# Tuning a minibinder against a putative pre-16S rRNA nuclease

The target is a putative pre-16S rRNA nuclease from an Ignavibacteria bacterium, or possibly one domain of it. The site spans a strand, neighboring loops and helices, mixing hydrophobic and charged side chains.

Target: MPKYLGIDYGLKRVGIAVSDESLTISFPRDYLPNDSKLINTLAELVKDEGIGKIVIGMPVTMSGERSEQTEITSQFSAKLKRYLEQNEISAEIDFIDERLTSRMAGAEIIRTVPRRSKRREKGLIDEMSAQIILQNYLDREKNLRQK

Starting binder: MSARLRRRLRRFLRALFRTYLRYFDASSGVSAEVLEDALSRVARAMRPLPDDDDDEFNDLERRAQRILRRRRA

Predicted starting complex, target first:
């Protein structure tokens, strides 16, 4: 089965995770720099890993208002989608609303550790954040298929 | 970060490490290199979290090393 790719989009670095072929568990990968080559690098990763779906974490406020980060993430996803279409790369893009994943232990950690907290602790969460995002999506999809 | 949040984060990462070990032990479909890299990343994430002694995680790390040694040989 095609694998899934998880993305935690940041202004300086982009967190990456890739699923297994059974769409059961996600594994973290190295961060990618957010530079002019990012989208090309992601497209190559999509081809090399056999990715069929890209899952992007969408940060929204608890009131549902779009933040600056929400808009930046939306613009990134639109650029990525355009690039994949132009290069005939067949991968879907979907989003996961971080507010809706509160039942997972990982999602609770993301929500309760502000990105502006202590630098050392923030770095640890950032390293695992894409894995947590993708894992929540995989678990949600599994639950929907079983109902 | 509060001490309570640190304990919850350690608990989460320990559970993830345990899950990867079970997946590796039970499955032949994922390469040892992918699992080793994932285990290493979780271990690195746990290292700076303050905990005087985590006997469970120390046991998990020893078990991981034994499994990896067998697969490398």
């Amino acid at each position: 089965m095609p694998k899934y790719l998880g993305i935690d989009y940041g202004l300086k670095r982009v967190g990456i995770a890739v699923s297994d072929e059974s769409l059961t568990i996600s594994f973290p990968r190295d961060y990618l720099p957010n530079d002019s080559k990012l989208i090309n690098t992601l497209a190559e990763l999509v081809k090399d890993e056999g990715i069929g779906k890209i899952v992007i974490g969408m940060p929204v406020t608890m009131s549902g208002e779009r933040s600056e980060q929400t808009e930046i993430t939306s613009q990134f996803s639109a650029k990525l989608k355009r690039y994949l279409e132009q290069n005939e790369i067949s991968a879907e893009i979907d989003f996961i609303d971080e507010r809706l994943t509160s039942r997972m232990a990982g999602a609770e950690i993301i929500r309760t550790v502000p990105r502006r907290s202590k630098r050392r602790e923030k770095g640890l969460i950032d390293e695992m954040s894409a894995q947590i995002i993708l894992q929540n999506y995989l678990d949600r999809e599994k639950n929907l298929r079983q109902k | 970060m509060s001490a309570r949040l640190r304990r919850r984060l350690r608990r989460f990462l320990r559970a993830l490490f345990r899950t990867y070990l079970r997946y590796f032990d039970a499955s032949s479909g994922v390469s040892a290199e992918v699992l080793e890299d994932a285990l290493s990343r979780v271990a690195r994430a746990m290292r700076p979290l303050p905990d005087d002694d985590d006997d469970e995680f120390n046991d998990l790390e020893r078990r991981a090393q034994r499994i990896l040694r067998r697969r490398r040989a």

This 73-residue minibinder meets the site mainly through its first two helices. Each mutant is compared with the parent, the best design so far. Every structure, gain and loss here is a computational estimate, not a measurement.

## L9W, D37E and R41E

Binder L9 rests on target I109 and I125, and D37 grazes target P28. R41 lies along target P28, R29 and D30, forming a salt bridge with D30.

The mutant is predicted to bind more loosely and has no reliable pose. Placing a negative charge near target D30 is one possible cause.

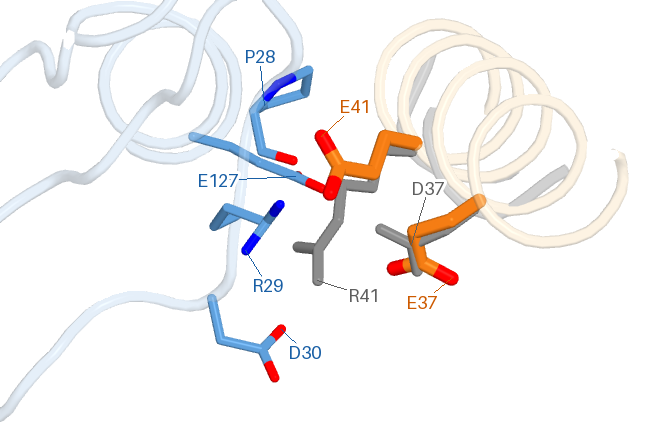
R41E and D37E overlaid on the parent's pose near target P28, R29, D30 and E127, with old side chains gray, new ones orange and target residues blue. Only one of the repeated predictions is pictured each time, with dashes for its possible hydrogen bonds; some don't hold up in repeat predictions, and the text doesn't count them.

## R44Y

Binder R44 forms a salt bridge with target E127. Modelled with the target, R44Y seems a weaker binder, and its placement is uncertain. Tyrosine has no positive charge to offer the glutamate, which may explain the loss.

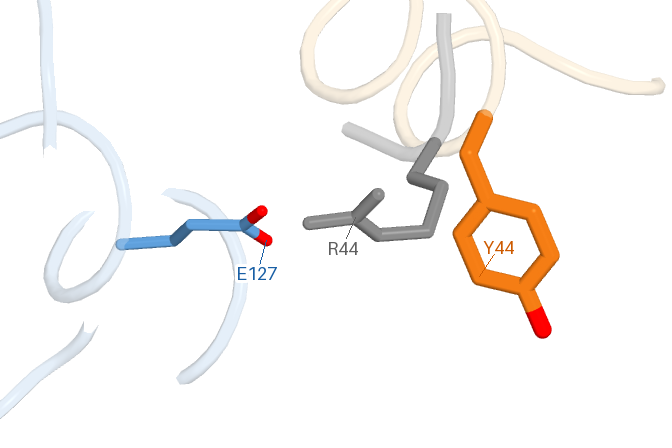
R44Y overlaid on the parent's pose beside target E127.

## R6G, L16M and A45G

These positions make only glancing contact: R6 with target E121, L16 with target M128 and Q131, and A45 with target L124.

The computed result is a loss relative to the parent, with no dependable pose. The flexible glycines might destabilize the binder's helices.

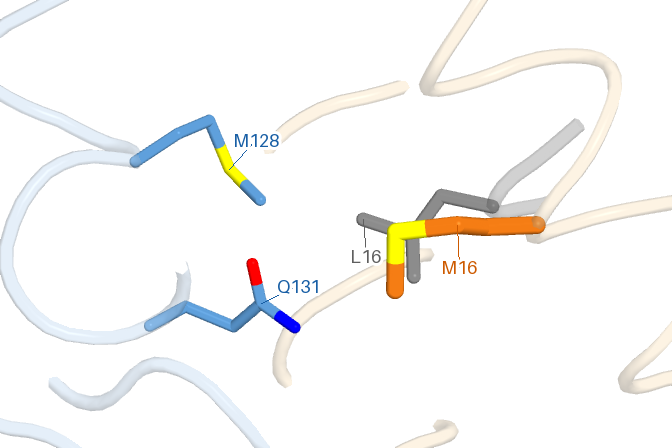
L16M overlaid on the parent's pose near target M128 and Q131.

## Y23D

Binder Y23 hydrogen-bonds to target D20 and leans on target I25 and F27. Predicted affinity drops with Y23D, and the pose is unresolved. Aspartate probably both sacrifices the ring's packing and repels target D20.

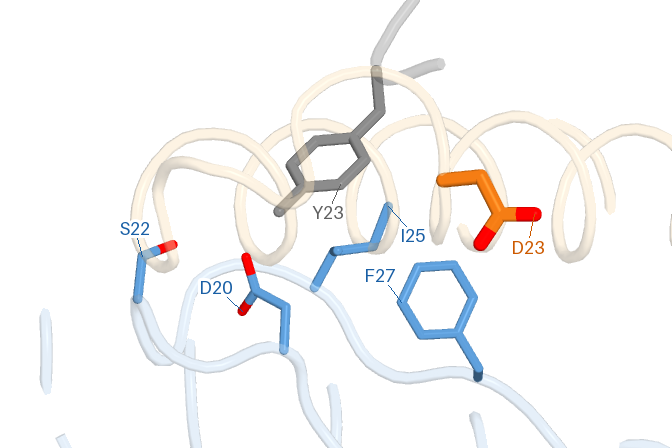
Y23D overlaid on the parent's pose among target D20, S22, I25 and F27.

## R8S, L35K and V42Y

Binder R8 pairs with target E108, L35 touches target F27, and V42 brushes target M128.

The model reports impaired binding and no trustworthy pose. Lost charge pairing, lost hydrophobic contact or tyrosine's bulk could each contribute.

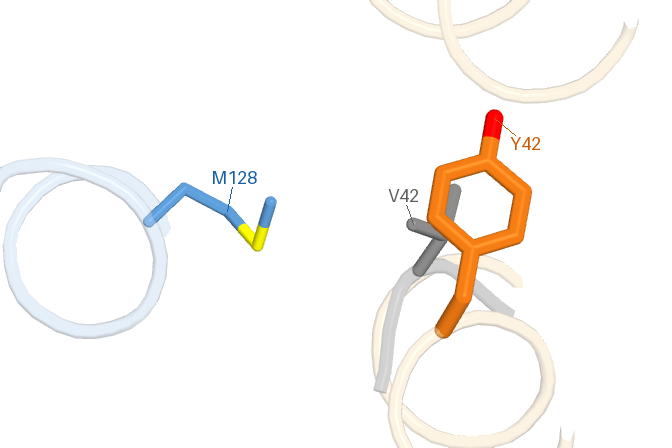
V42Y overlaid on the parent's pose beside target M128.

## T19R

Binder T19, on the first helix, only skims target I25. The change is predicted to help binding, and this mutant becomes the parent.

R19 lies against target Q135 and forms a salt bridge with target D139. Its length and charge likely exploit a surface beyond threonine's reach.

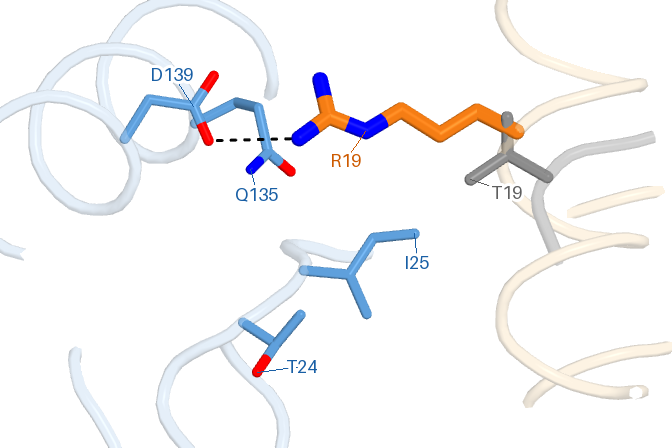
T19R with target T24, I25, Q135 and D139.

## L9I, V34T and D51P

Binder L9 touches target I109, V34 touches target F27, and D51 sits in a loop without a lasting target contact.

The mutant is predicted to bind more tightly, so all three mutations carry forward. I9 and T34 keep the same partners and P51 gains none, leaving the improvement largely unexplained by the contacts.

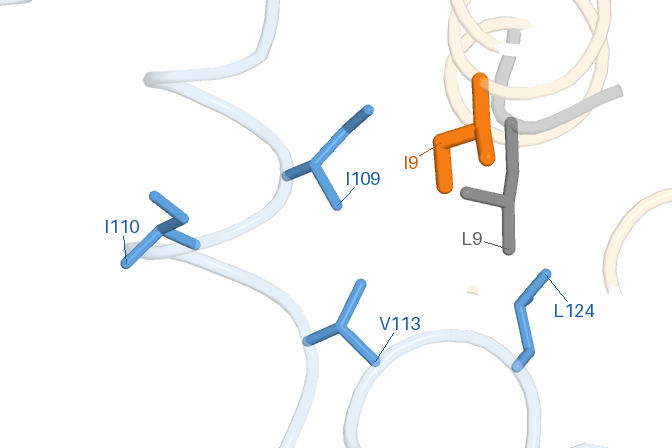
L9I with target I109, I110, V113 and L124.

## M1A, L5A and Y23P

Binder M1 grazes target V113 and E121, and L5 rests on that valine. Y23 hydrogen-bonds to target D20 and contacts target T24 and I25.

In the model this looks like a much weaker binder, without a credible pose. Proline removes the tyrosine's ring and hydroxyl and may distort the helix, though the alanines could also matter.

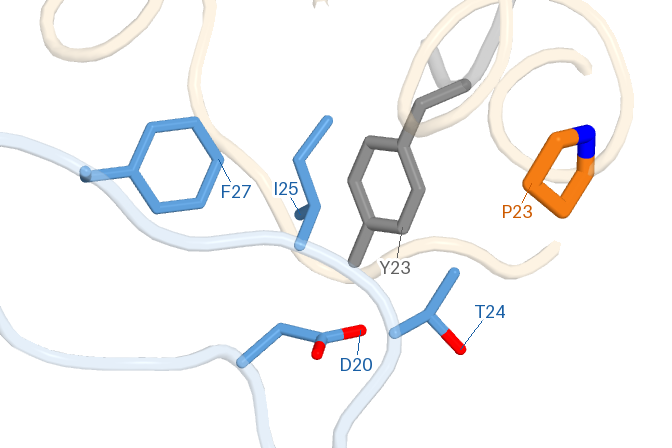
Y23P overlaid on the parent's pose near target D20, T24, I25 and F27.

## F12R, Y20W and D59A

Binder F12 nestles among target A105, G106, I109 and I132. Y20 covers target I25 and F27 and hydrogen-bonds to the target's S26 backbone. D59 has no persistent target contact.

The computed result is a large loss. W20 keeps tyrosine's contacts and adds target P28 and Q131, while A59 stays unengaged. R12 finds no stable partner, suggesting that a charge suits this hydrophobic patch poorly.

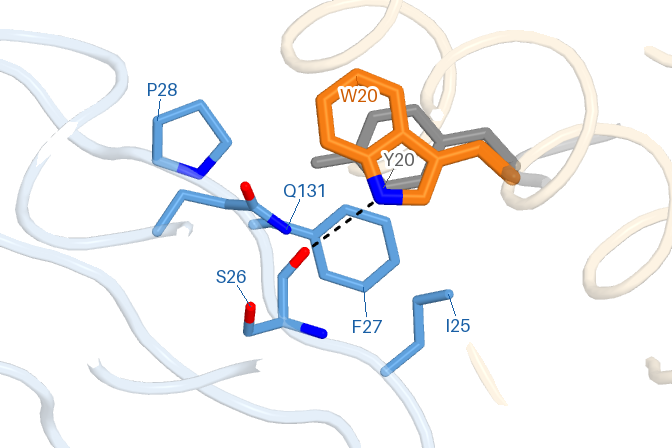
Y20W with target I25, S26, F27, P28 and Q131.

## R8K, Y20H and A45S

Binder R8 pairs with target E108, Y20 lies along target I25, S26 and F27, and A45 touches target L124.

Predicted affinity falls sharply, and no clear pose emerges. Histidine may be too short to reproduce tyrosine's backbone hydrogen bond, but its effect is not isolated.

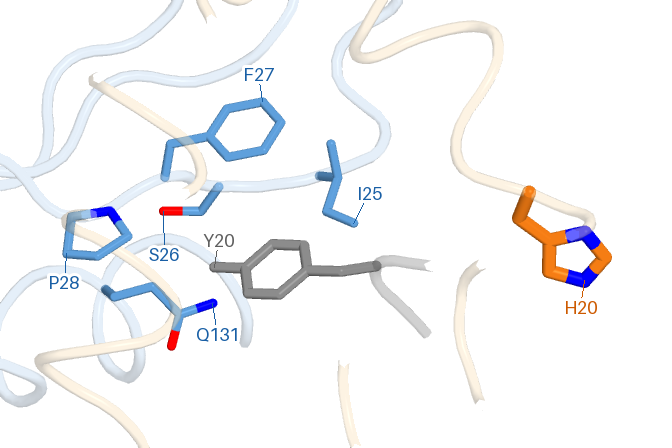
Y20H overlaid on the parent's pose near target I25, S26, F27, P28 and Q131.

## F12L, A45V and P48A

Binder F12 occupies the patch around target G106 and I109, A45 meets target L124, and P48 has no regular partner.

The model reports greatly improved binding, making this the new parent. L12 retains contact with target G106, V45 reaches target V113, L124 and I125, and A48 brushes the target's V113 loop. Binder R8 trades its salt bridge for a hydrogen bond to the target's M104 backbone, L13 meets target I110, and R44 leaves target E127.

A smaller residue at 12 and a larger one at 45 may seat the helices better, though no single mutation can take the credit.

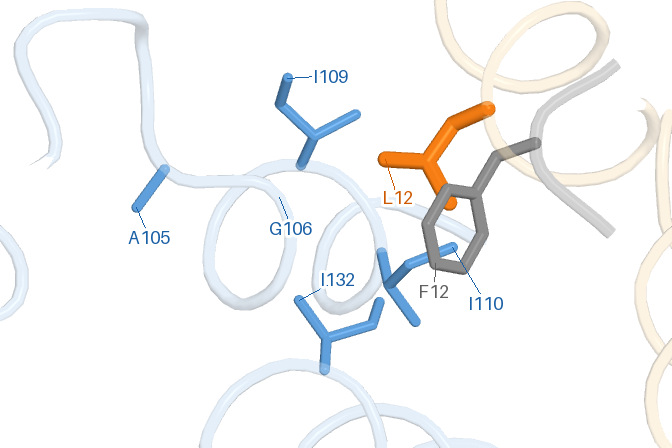
F12L with target A105, G106, I109, I110 and I132.

## R41I

Binder R41 now bridges target D30 and E127 while lying against target P28, R29 and L124. The change is predicted to hurt binding badly.

I41 touches target P28, L124, E127 and M128 but cannot form salt bridges, and binder R8 loses its backbone hydrogen bond. Hydrophobic contact apparently cannot replace the charge pairing.

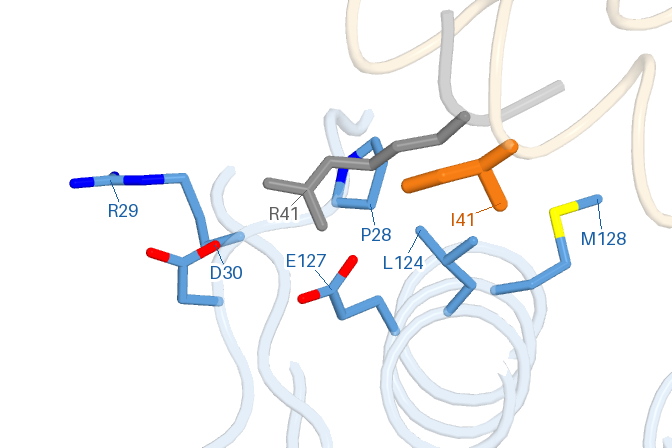
R41I with target P28, R29, D30, L124, E127 and M128.

## A38S, R41I and Q65R

Binder A38 rests on target F27, R41 bridges target D30 and E127, and Q65 has no sustained target contact.

The mutant is predicted to bind more loosely. S38 shifts to target P28, I41 again lacks the salt bridges, and R65 stays unengaged. The loss is smaller than with R41I alone, so the other mutations may partly compensate.

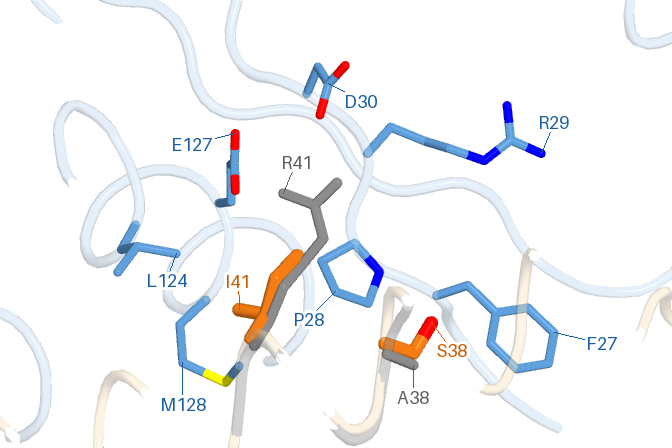
R41I and A38S with target F27, P28, R29, D30, L124, E127 and M128.

## Y20F, R41A and V45A

Binder Y20 hydrogen-bonds to target Q131 and the S26 backbone. R41 pairs with target D30 and E127, and V45 fits against target V113, L124 and I125.

The modelled mutant appears far weaker. F20 still covers target I25 and F27 but loses the hydrogen bonds, and both alanines only skim the surface. The losses probably add up.

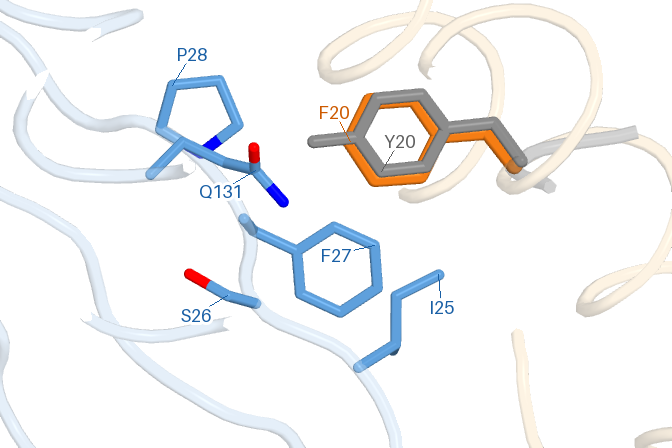
Y20F with target I25, S26, F27, P28 and Q131.

## R8F, R19I and Y20F

Binder R8 hydrogen-bonds to the target's M104 backbone, R19 pairs with target D139, and Y20 bonds to target S26 and Q131.

The computed result is a steep loss, with no convincing pose. None of the new side chains can make those polar interactions, a likely cause.

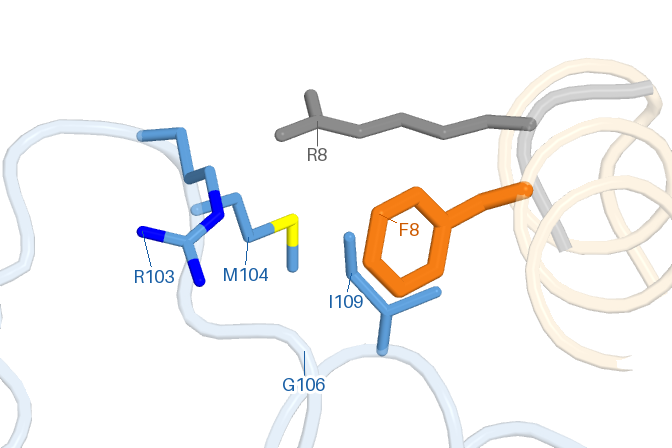
R8F overlaid on the parent's pose near target R103, M104, G106 and I109.

## L12F, L16Q and R41K

Binder L12 touches target G106, L16 rests on target Q131, and R41 bridges target D30 and E127.

Predicted affinity is lower than the parent's. K41 keeps the salt bridges but loses target R29, F12 moves to target I132, and Q16 only grazes target Q131 and Q135. Binder R8 also loses its backbone hydrogen bond. Keeping the charge at 41 is apparently not enough when the packing changes.

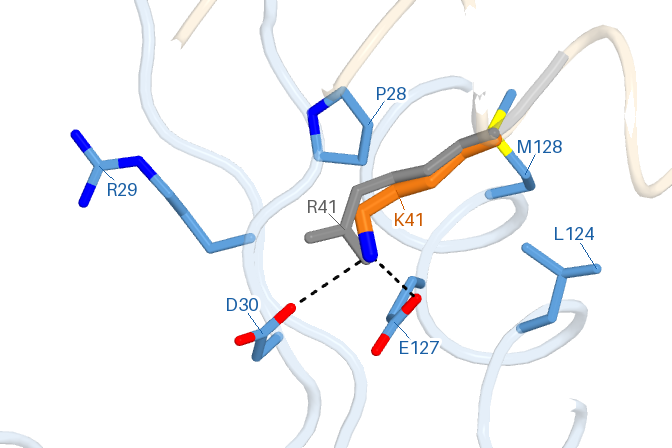
R41K with target P28, R29, D30, L124, E127 and M128.

## The final design

The best design carries L9I, F12L, T19R, V34T, A45V, P48A and D51P. It is predicted to bind far better than the start, with a confidently modelled interface.

Final binder: MSARLRRRIRRLLRALFRRYLRYFDASSGVSAETLEDALSRVARVMRALPPDDDDEFNDLERRAQRILRRRRA

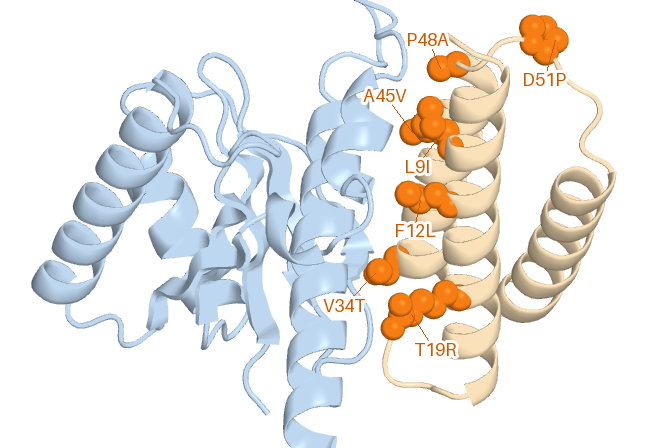
The final complex, with the target pale blue, the binder pale orange and mutated side chains as orange spheres.

## What this target wants

The predictions favor arginine at binder positions 19 and 41, pairing with target D139 and with target D30 and E127, respectively. They also favor keeping R44, which ends up beside target E121, and Y23, which hydrogen-bonds to target D20. Each has support from a single mutation.

The remaining preferences rest on combined mutations. Binder Y20 offers a ring to target I25 and F27 and a hydroxyl for hydrogen bonding, while R8 reaches the target's M104 backbone. Aliphatic side chains at binder 9, 12 and 45 suit the hydrophobic surface around target G106, I109, V113, L124 and I125.

The predictions argue against acids facing target D20 or D30, a charge at binder 12, glycine or proline within the contacting helices, and trading the interface's arginines or tyrosine hydroxyls for purely hydrophobic groups.